The target is an acylphosphatase from an unclassified Lactobacillus.

Target sequence: METWQLTVSGIVQGVGFRWSVLNLAKQMNICGTVCNNSDQTVTITLQTSLDRVNQFCTELPQKISQFARITKIHKEKLTNVAKMSSFHVLY

Starting nanobody, numbered sequentially: QVQLVESGGGLVQVGGSLRLSCVVSGSDYRIYFMGWYRQAPGKRREMVADIFGTGTKNYAGSVKGRFTISRDNAKKTSYLQMNNVKPEDTGVYYCRLFQGDDYWGQGTQVTVSS

Structure prediction before any mutation:
């Protein structure tokens, strides 16, 4: 089980973006987290394989509202992260 | 068992400084996400600052530029450096760890006096 952290840039706060992330993660049966950052980016963490992370990144723009826009996704693999049992929004 | 112990709270004068510490015990995993939250009497608990294991830091607008969150991975400790404190910073400060599950400390009181 791999853990991947995504940093998402764009118009991604105040537009229902975290809700869309939560719904897609649940649809794909992926555990992890989503959190708004102070710099207007969003941190998404997914505990799954890289192939499924790539699928998530491909599908996410199709699931977000017309008011949201993704301009960049930075991926980073994390090691030694405890297994998560669900998908959480971190406030 | 994972446990979080806050320390460093107390009385501080307006404009002064205080450093809070939160030590995590009972976990062999890397710290994924830690945060500091506060609750004033009669108000909801609010986020103050958080930090990811990767080093990304976030701050509430009301403390940005005055407070600094940091961590020491080897000691499994998070710090909140509070500078130029204001009366509205008074409250109980809670340490939070999210690492598979969500863990909260018991809180430490910070009181800003004039």
């Amino acid at each position: 089980m791999e853990t991947w952290q995504l940093t998402v840039s764009g118009i991604v706060q105040g537009v229902g973006f975290r809700w869309s992330v939560l719904n897609l993660a649940k649809q794909m049966n992926i555990c992890g987290t989503v959190c708004n950052n102070s710099d207007q980016t969003v941190t998404i963490t997914l505990q799954t394989s890289l192939d499924r992370v790539n699928q998530f990144c491909t599908e996410l723009p199709q699931k977000i509202s017309q008011f949201a826009r993704i301009t960049k996704i930075h991926k980073e693999k994390l090691t030694n992260v405890a297994k998560m049992s669900s998908f959480h929004v971190l406030y | 068992q994972v446990q979080l112990v806050e320390s460093g709270g107390g009385l501080v004068q307006v404009g002064g400084s205080l450093r809070l510490s939160c030590v995590v015990s009972g976990s062999d995993y890397r710290i994924y996400f830690m945060g500091w939250y506060r609750q004033a009497p009669g108000k909801r608990r609010e986020m103050v600052a958080d930090i990811f294991g990767t080093g990304t830091k976030n701050y509430a607008g009301s403390v940005k530029g005055r407070f600094t969150i940091s961590r020491d991975n080897a000691k499994k400790t998070s710090y909140l450096q509070m500078n130029n404190v204001k009366p509205e910073d008074t409250g109980v400060y809670y340490c939070r760890l999210f690492q598979g599950d969500d863990y909260w400390g018991q809180g430490t009181q910070v009181t800003v006096s004039s």

All structures here are computed, and every statement about binding is a prediction drawn from them, not a measurement.

Q: What does Tyr29→Ser do in the binder's CDR1?

A: The mutant is predicted to bind more weakly than the starting design, our first template. Tyrosine rests against the target's loop residues Asn80 and Ala82, while serine reaches only Ala82, and binder Tyr32 loses target Val81. Binder Asn58 gains a hydrogen bond to target Ser38, apparently too little to compensate.

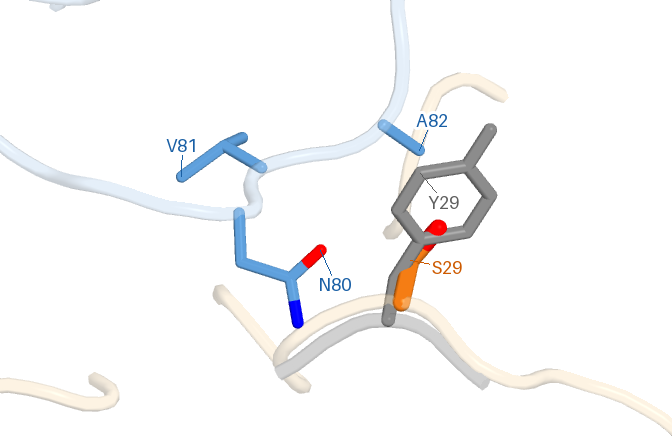
Tyr29→Ser beside target Asn80, Val81 and Ala82, with the old side chain gray, the new one orange and target residues blue. Throughout, dashed lines are the polar contacts of just the one model drawn; the discussion ignores those that don't recur across predictions.

Q: How does the neighboring substitution Arg30→Ile fare?

A: It scores below the template. Isoleucine keeps arginine's backbone hydrogen bond and contact with target Asn80. It also touches target Val81, but binder Tyr32 loses that residue, so the branched side chain may merely displace a useful contact.

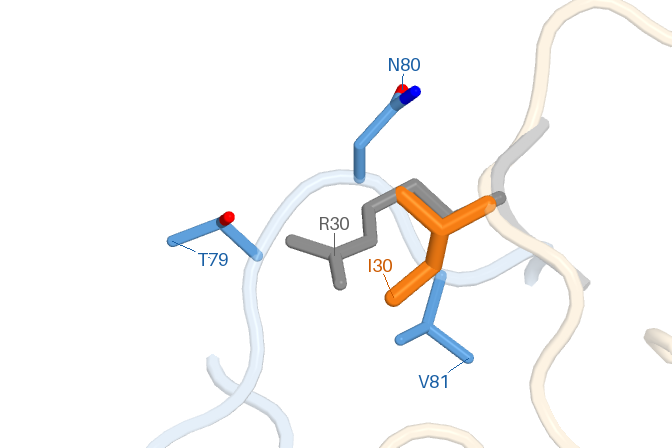
Arg30→Ile with target Thr79, Asn80 and Val81.

Q: What about Phe98→Trp in CDR3?

A: Predicted binding is far weaker. Phenylalanine lies against the target's Thr33, Met84, His88 and Leu90. Tryptophan may be too bulky for that patch, though the mutant cannot be placed reliably enough to tell.

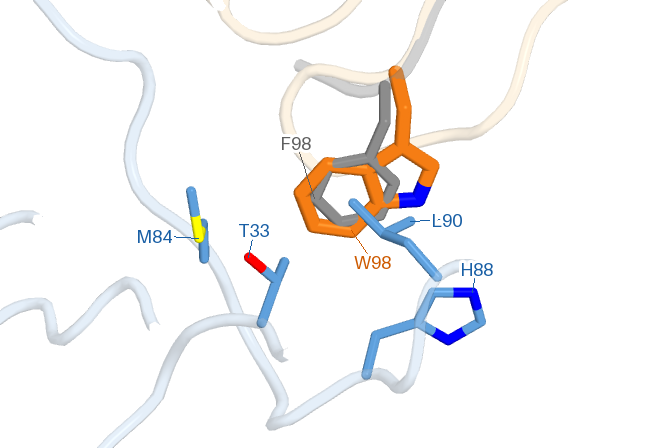
Phe98→Trp with target Thr33, Met84, His88 and Leu90.

Q: What happens with Tyr32→Arg in CDR1?

A: The mutant scores far below the template, and its position on the target is uncertain. Tyrosine hydrogen-bonds to target Thr33 and Thr45 and nestles against Thr45, Leu78, Val81 and Met84. These largely nonpolar surroundings probably suit a charge poorly.

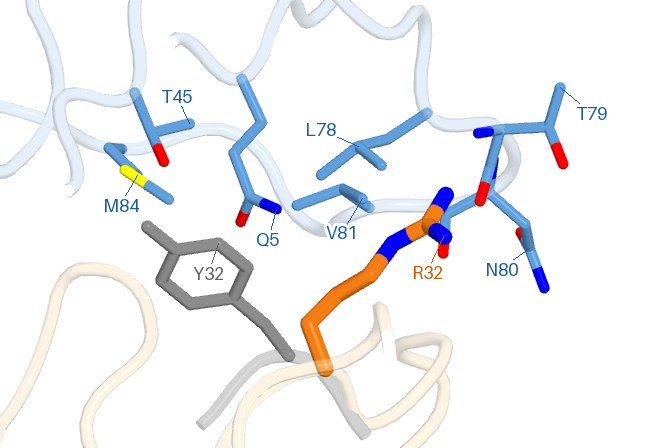
Tyr32→Arg, laid onto the template's pose, near target Thr45, Leu78, Val81 and Met84.

Q: And Asn58→His in CDR2?

A: This mutant is predicted to bind much more weakly, with no dependable model of the complex. Asparagine fits against target Asn37 and Ser38, hydrogen-bonding to the former and to the latter's backbone. A larger ring may not reproduce that geometry.

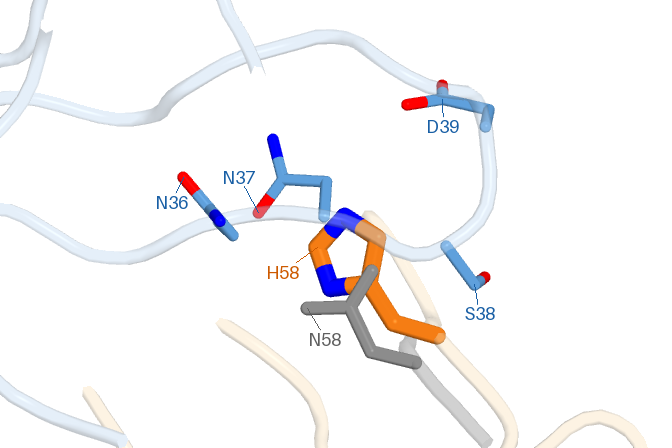
Asn58→His with target Asn36, Asn37, Ser38 and Asp39.

Q: How does Arg30→Ser compare?

A: It is predicted to bind more tightly and becomes the template. Serine keeps the same backbone hydrogen bond and contact with target Asn80, so the contacts do not explain the gain. Given the isoleucine result, a small polar side chain may simply sit most easily beside this loop.

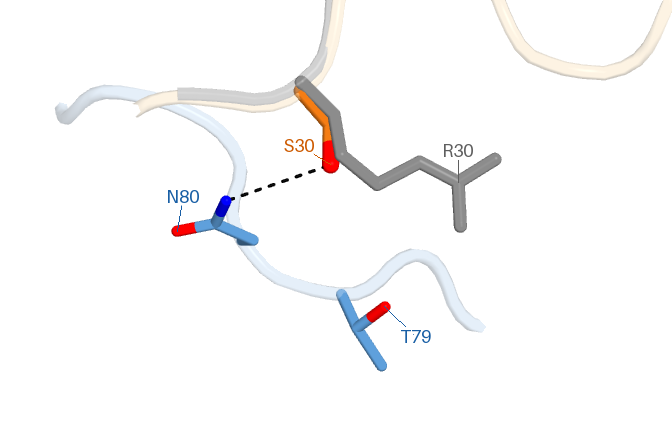
Arg30→Ser with target Thr79 and Asn80.

Q: What comes of pairing Phe33→Met in CDR1 with Gln99→Lys in CDR3?

A: The pair scores far below the template and yields no trustworthy placement. In the template, Phe33 leans on target Leu90, while Gln99 only grazes target Ala82. Either the lost ring or the added positive charge could be responsible.

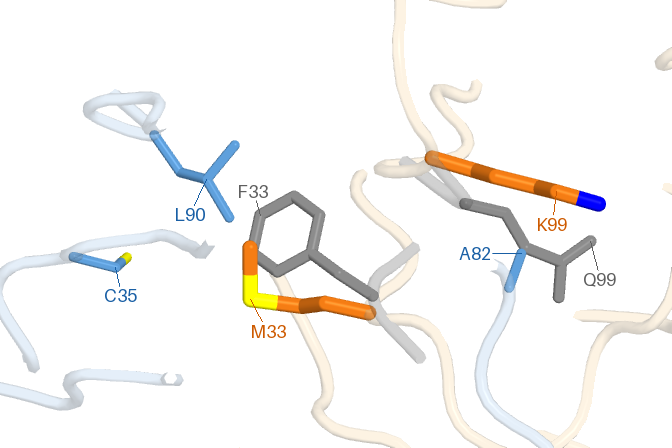
Phe33→Met and Gln99→Lys, laid onto the template's pose, with target Cys35, Ala82 and Leu90.

Q: What does Tyr32→Arg do in the Ser30 template?

A: Predicted binding again falls sharply, and the complex is again uncertain. The tyrosine it replaces now also lies against target Thr33, alongside its earlier contacts. Arginine seems a poor stand-in for the ring in either background.

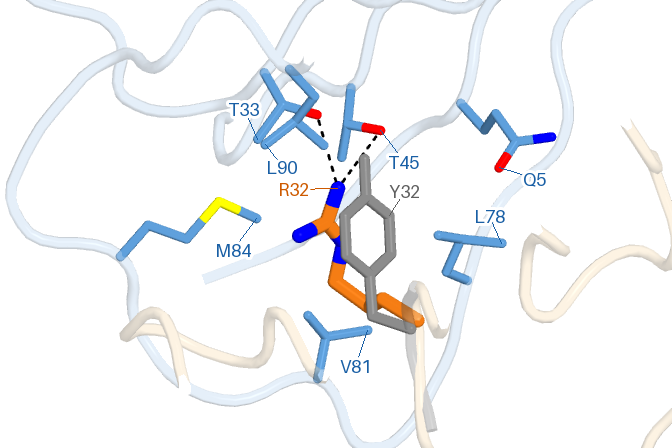
Tyr32→Arg among target Thr33, Thr45, Leu78, Val81 and Met84.

Q: How do Ser30→Pro and Tyr32→Leu fare together?

A: They score far below the template. Proline, which has no backbone NH, still touches target Asn80, but the backbone hydrogen bonds to it from binder positions 28 and 30 disappear. Leucine loses tyrosine's hydrogen bonds and only brushes target Leu78 and Met84. Both changes plausibly contribute.

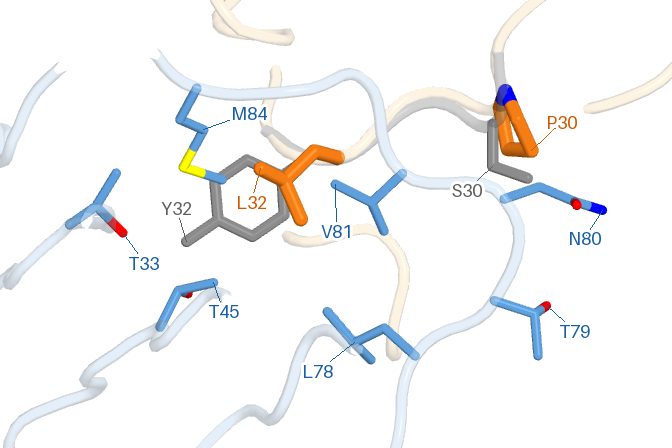
Ser30→Pro and Tyr32→Leu near target Thr45, Leu78, Asn80 and Met84.

Q: What is the effect of Gly100→Ala in CDR3?

A: The mutant is predicted to bind far more weakly. Glycine skims the target's Ala82 through Ser85 and His88. Alanine keeps all these light contacts except Ser85, and binder Thr54 gains target Glu76. Such small shifts do not explain the drop, though the loop may need a backbone shape that glycine adopts more readily.

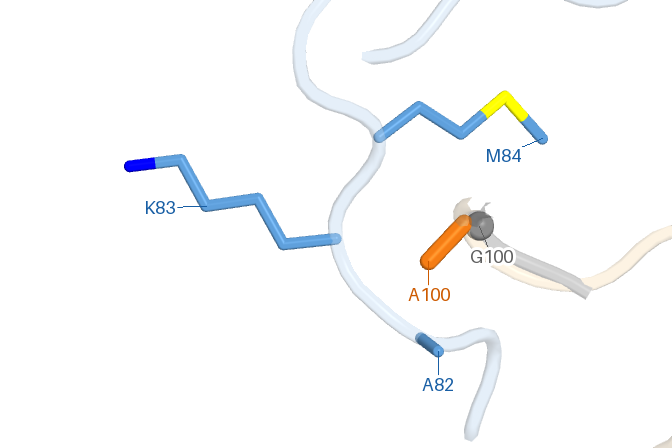
Gly100→Ala with target Ala82, Lys83 and Met84.

Q: What about Phe52→Asp in CDR2 together with Phe98→Val?

A: This mutant lands far below the template, without a reliable predicted arrangement. Phe52 covers target Cys35 and Thr43, and Phe98 the patch around target Leu90. Trading these rings for a charge and a short branch probably sacrifices nonpolar contact, but their effects cannot be separated.

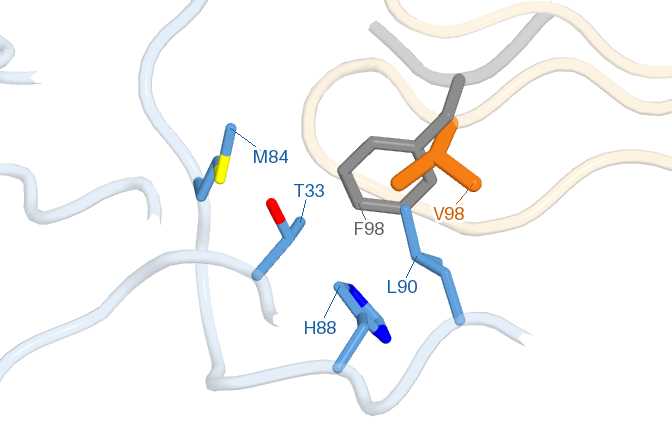
Phe98→Val with target Thr33, Met84, His88 and Leu90.

Q: What does Tyr32→Phe do?

A: It scores above the template and is carried forward. Removing the hydroxyl gives up the hydrogen bonds to target Thr33 and Thr45, yet the ring still contacts both, along with Leu78, Val81 and Met84. The ring appears to be what matters, and the hydroxyl's bonds may not have repaid the cost of removing it from water.

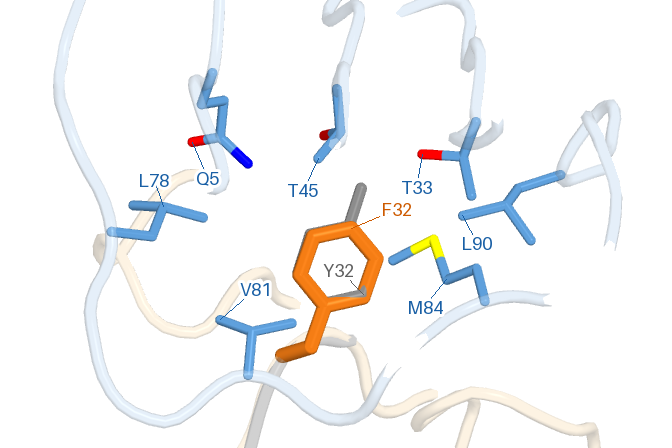
Tyr32→Phe among target Thr33, Thr45, Leu78, Val81 and Met84.

Q: And next door, Phe33→Leu?

A: Much weaker binding is predicted. Leucine only just reaches target Leu90, where phenylalanine made firm contact. Binder Ser30 also trades a hydrogen bond to target Asn80 for one to the Thr79 backbone, and binder Asn58 fits less closely against target Ser38. The ring may help seat the whole interface.

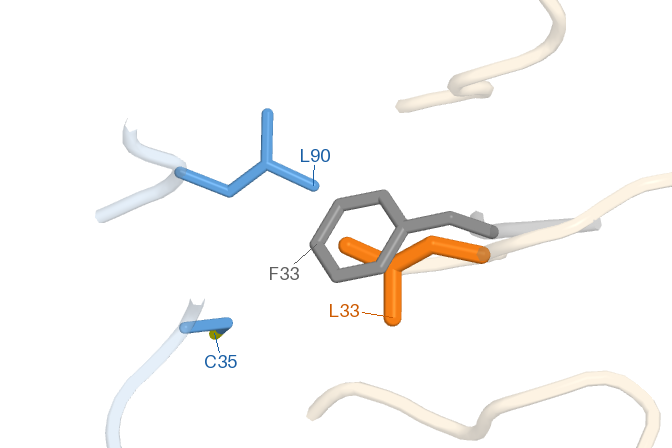
Phe33→Leu with target Cys35 and Leu90.

Q: What happens when Phe32→Asn is combined with Phe98→Leu?

A: The combination scores far below the template. Small, polar asparagine makes only glancing contact with target Gln5, Thr45, Leu78 and Met84. Leucine keeps target Thr33, His88 and Leu90 but loses Met84, and binder Arg96 loses its hydrogen bond to the target's Tyr91 backbone. Both sites look underfilled, so neither substitution can be singled out.

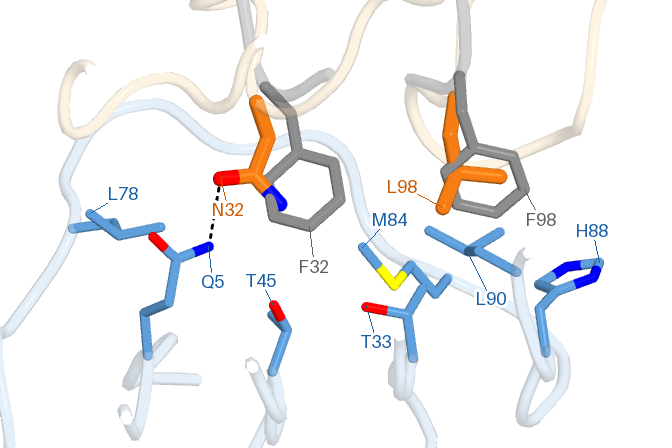
Phe32→Asn and Phe98→Leu near target Thr33, Thr45, Leu78, Met84, His88 and Leu90.

Q: How does Phe32→Leu fare alone?

A: It is predicted to bind more weakly. Of the ring's target partners, leucine retains only Thr45. Binder Ser30 swaps a hydrogen bond to target Asn80 for bonds to the Thr79 and Asn80 backbone, and binder Thr54 settles against target Gln5. Even so, being nonpolar seems insufficient here without a ring's breadth.

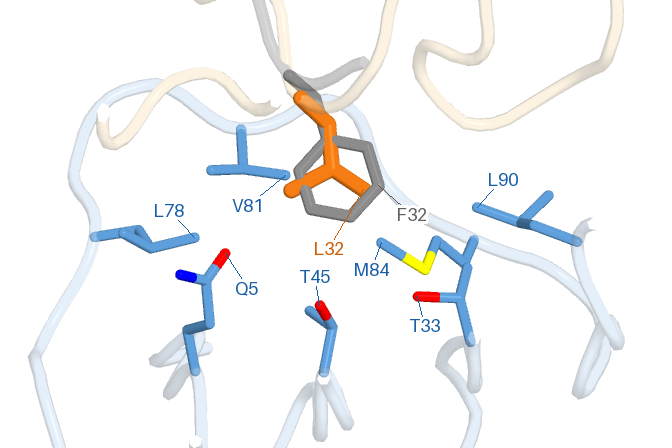
Phe32→Leu with target Thr33, Thr45, Leu78, Val81 and Met84.

Q: What results from Asp28→Ser in CDR1 with Gln99→Glu?

A: The mutant scores above the template, and both substitutions are kept. Serine preserves the backbone hydrogen bond to target Asn80, and glutamate, like glutamine, only grazes target Ala82. The binder's framework Tyr37 now rests against target Tyr91, which may help, but the gain cannot be assigned to either substitution.

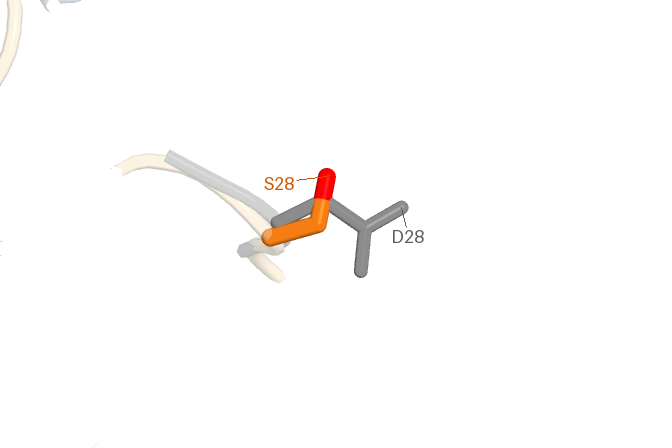
Asp28→Ser, with no target residue close enough to be drawn.

The best design overall carries Asp28→Ser, Arg30→Ser, Tyr32→Phe and Gln99→Glu. It is predicted to bind far more tightly than the starting nanobody, and its interface is modelled with confidence.

Final sequence: QVQLVESGGGLVQVGGSLRLSCVVSGSSYSIFFMGWYRQAPGKRREMVADIFGTGTKNYAGSVKGRFTISRDNAKKTSYLQMNNVKPEDTGVYYCRLFEGDDYWGQGTQVTVSS

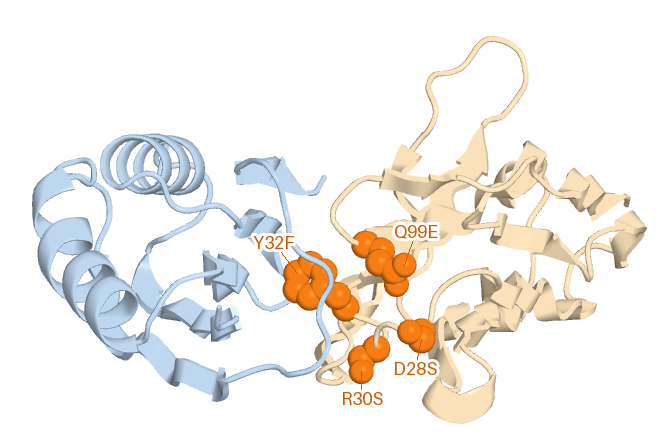
The final complex, with the target pale blue, the binder pale orange and side chains that differ from the start as orange spheres.

Against this target, the predictions favor aromatic side chains of the right size. Phenylalanine does best of those tried at binder position 32, against target Thr33, Thr45, Leu78, Val81 and Met84, and at 33 and 98, both against target Leu90. Binder Tyr29 beside target Ala82 is worth keeping, as perhaps is Phe52 over target Cys35 and Thr43, though it was changed only in a pair.

Hydrogen bonds surround these rings. The binder's backbone at 28 and 30 holds target Asn80, with serine favored at 30, and binder Asn58 and Tyr59 engage the target's Asn37–Ser38 stretch. Binder Thr54 bonds to target Gln5, and binder Tyr37 and Arg96 to the target's Tyr91 backbone, although Tyr37, Thr54, Tyr59 and Arg96 were never varied.

The predictions argue against arginine or leucine at binder position 32, leucine at 33, isoleucine at 30, and extra bulk at 58, 98 or Gly100.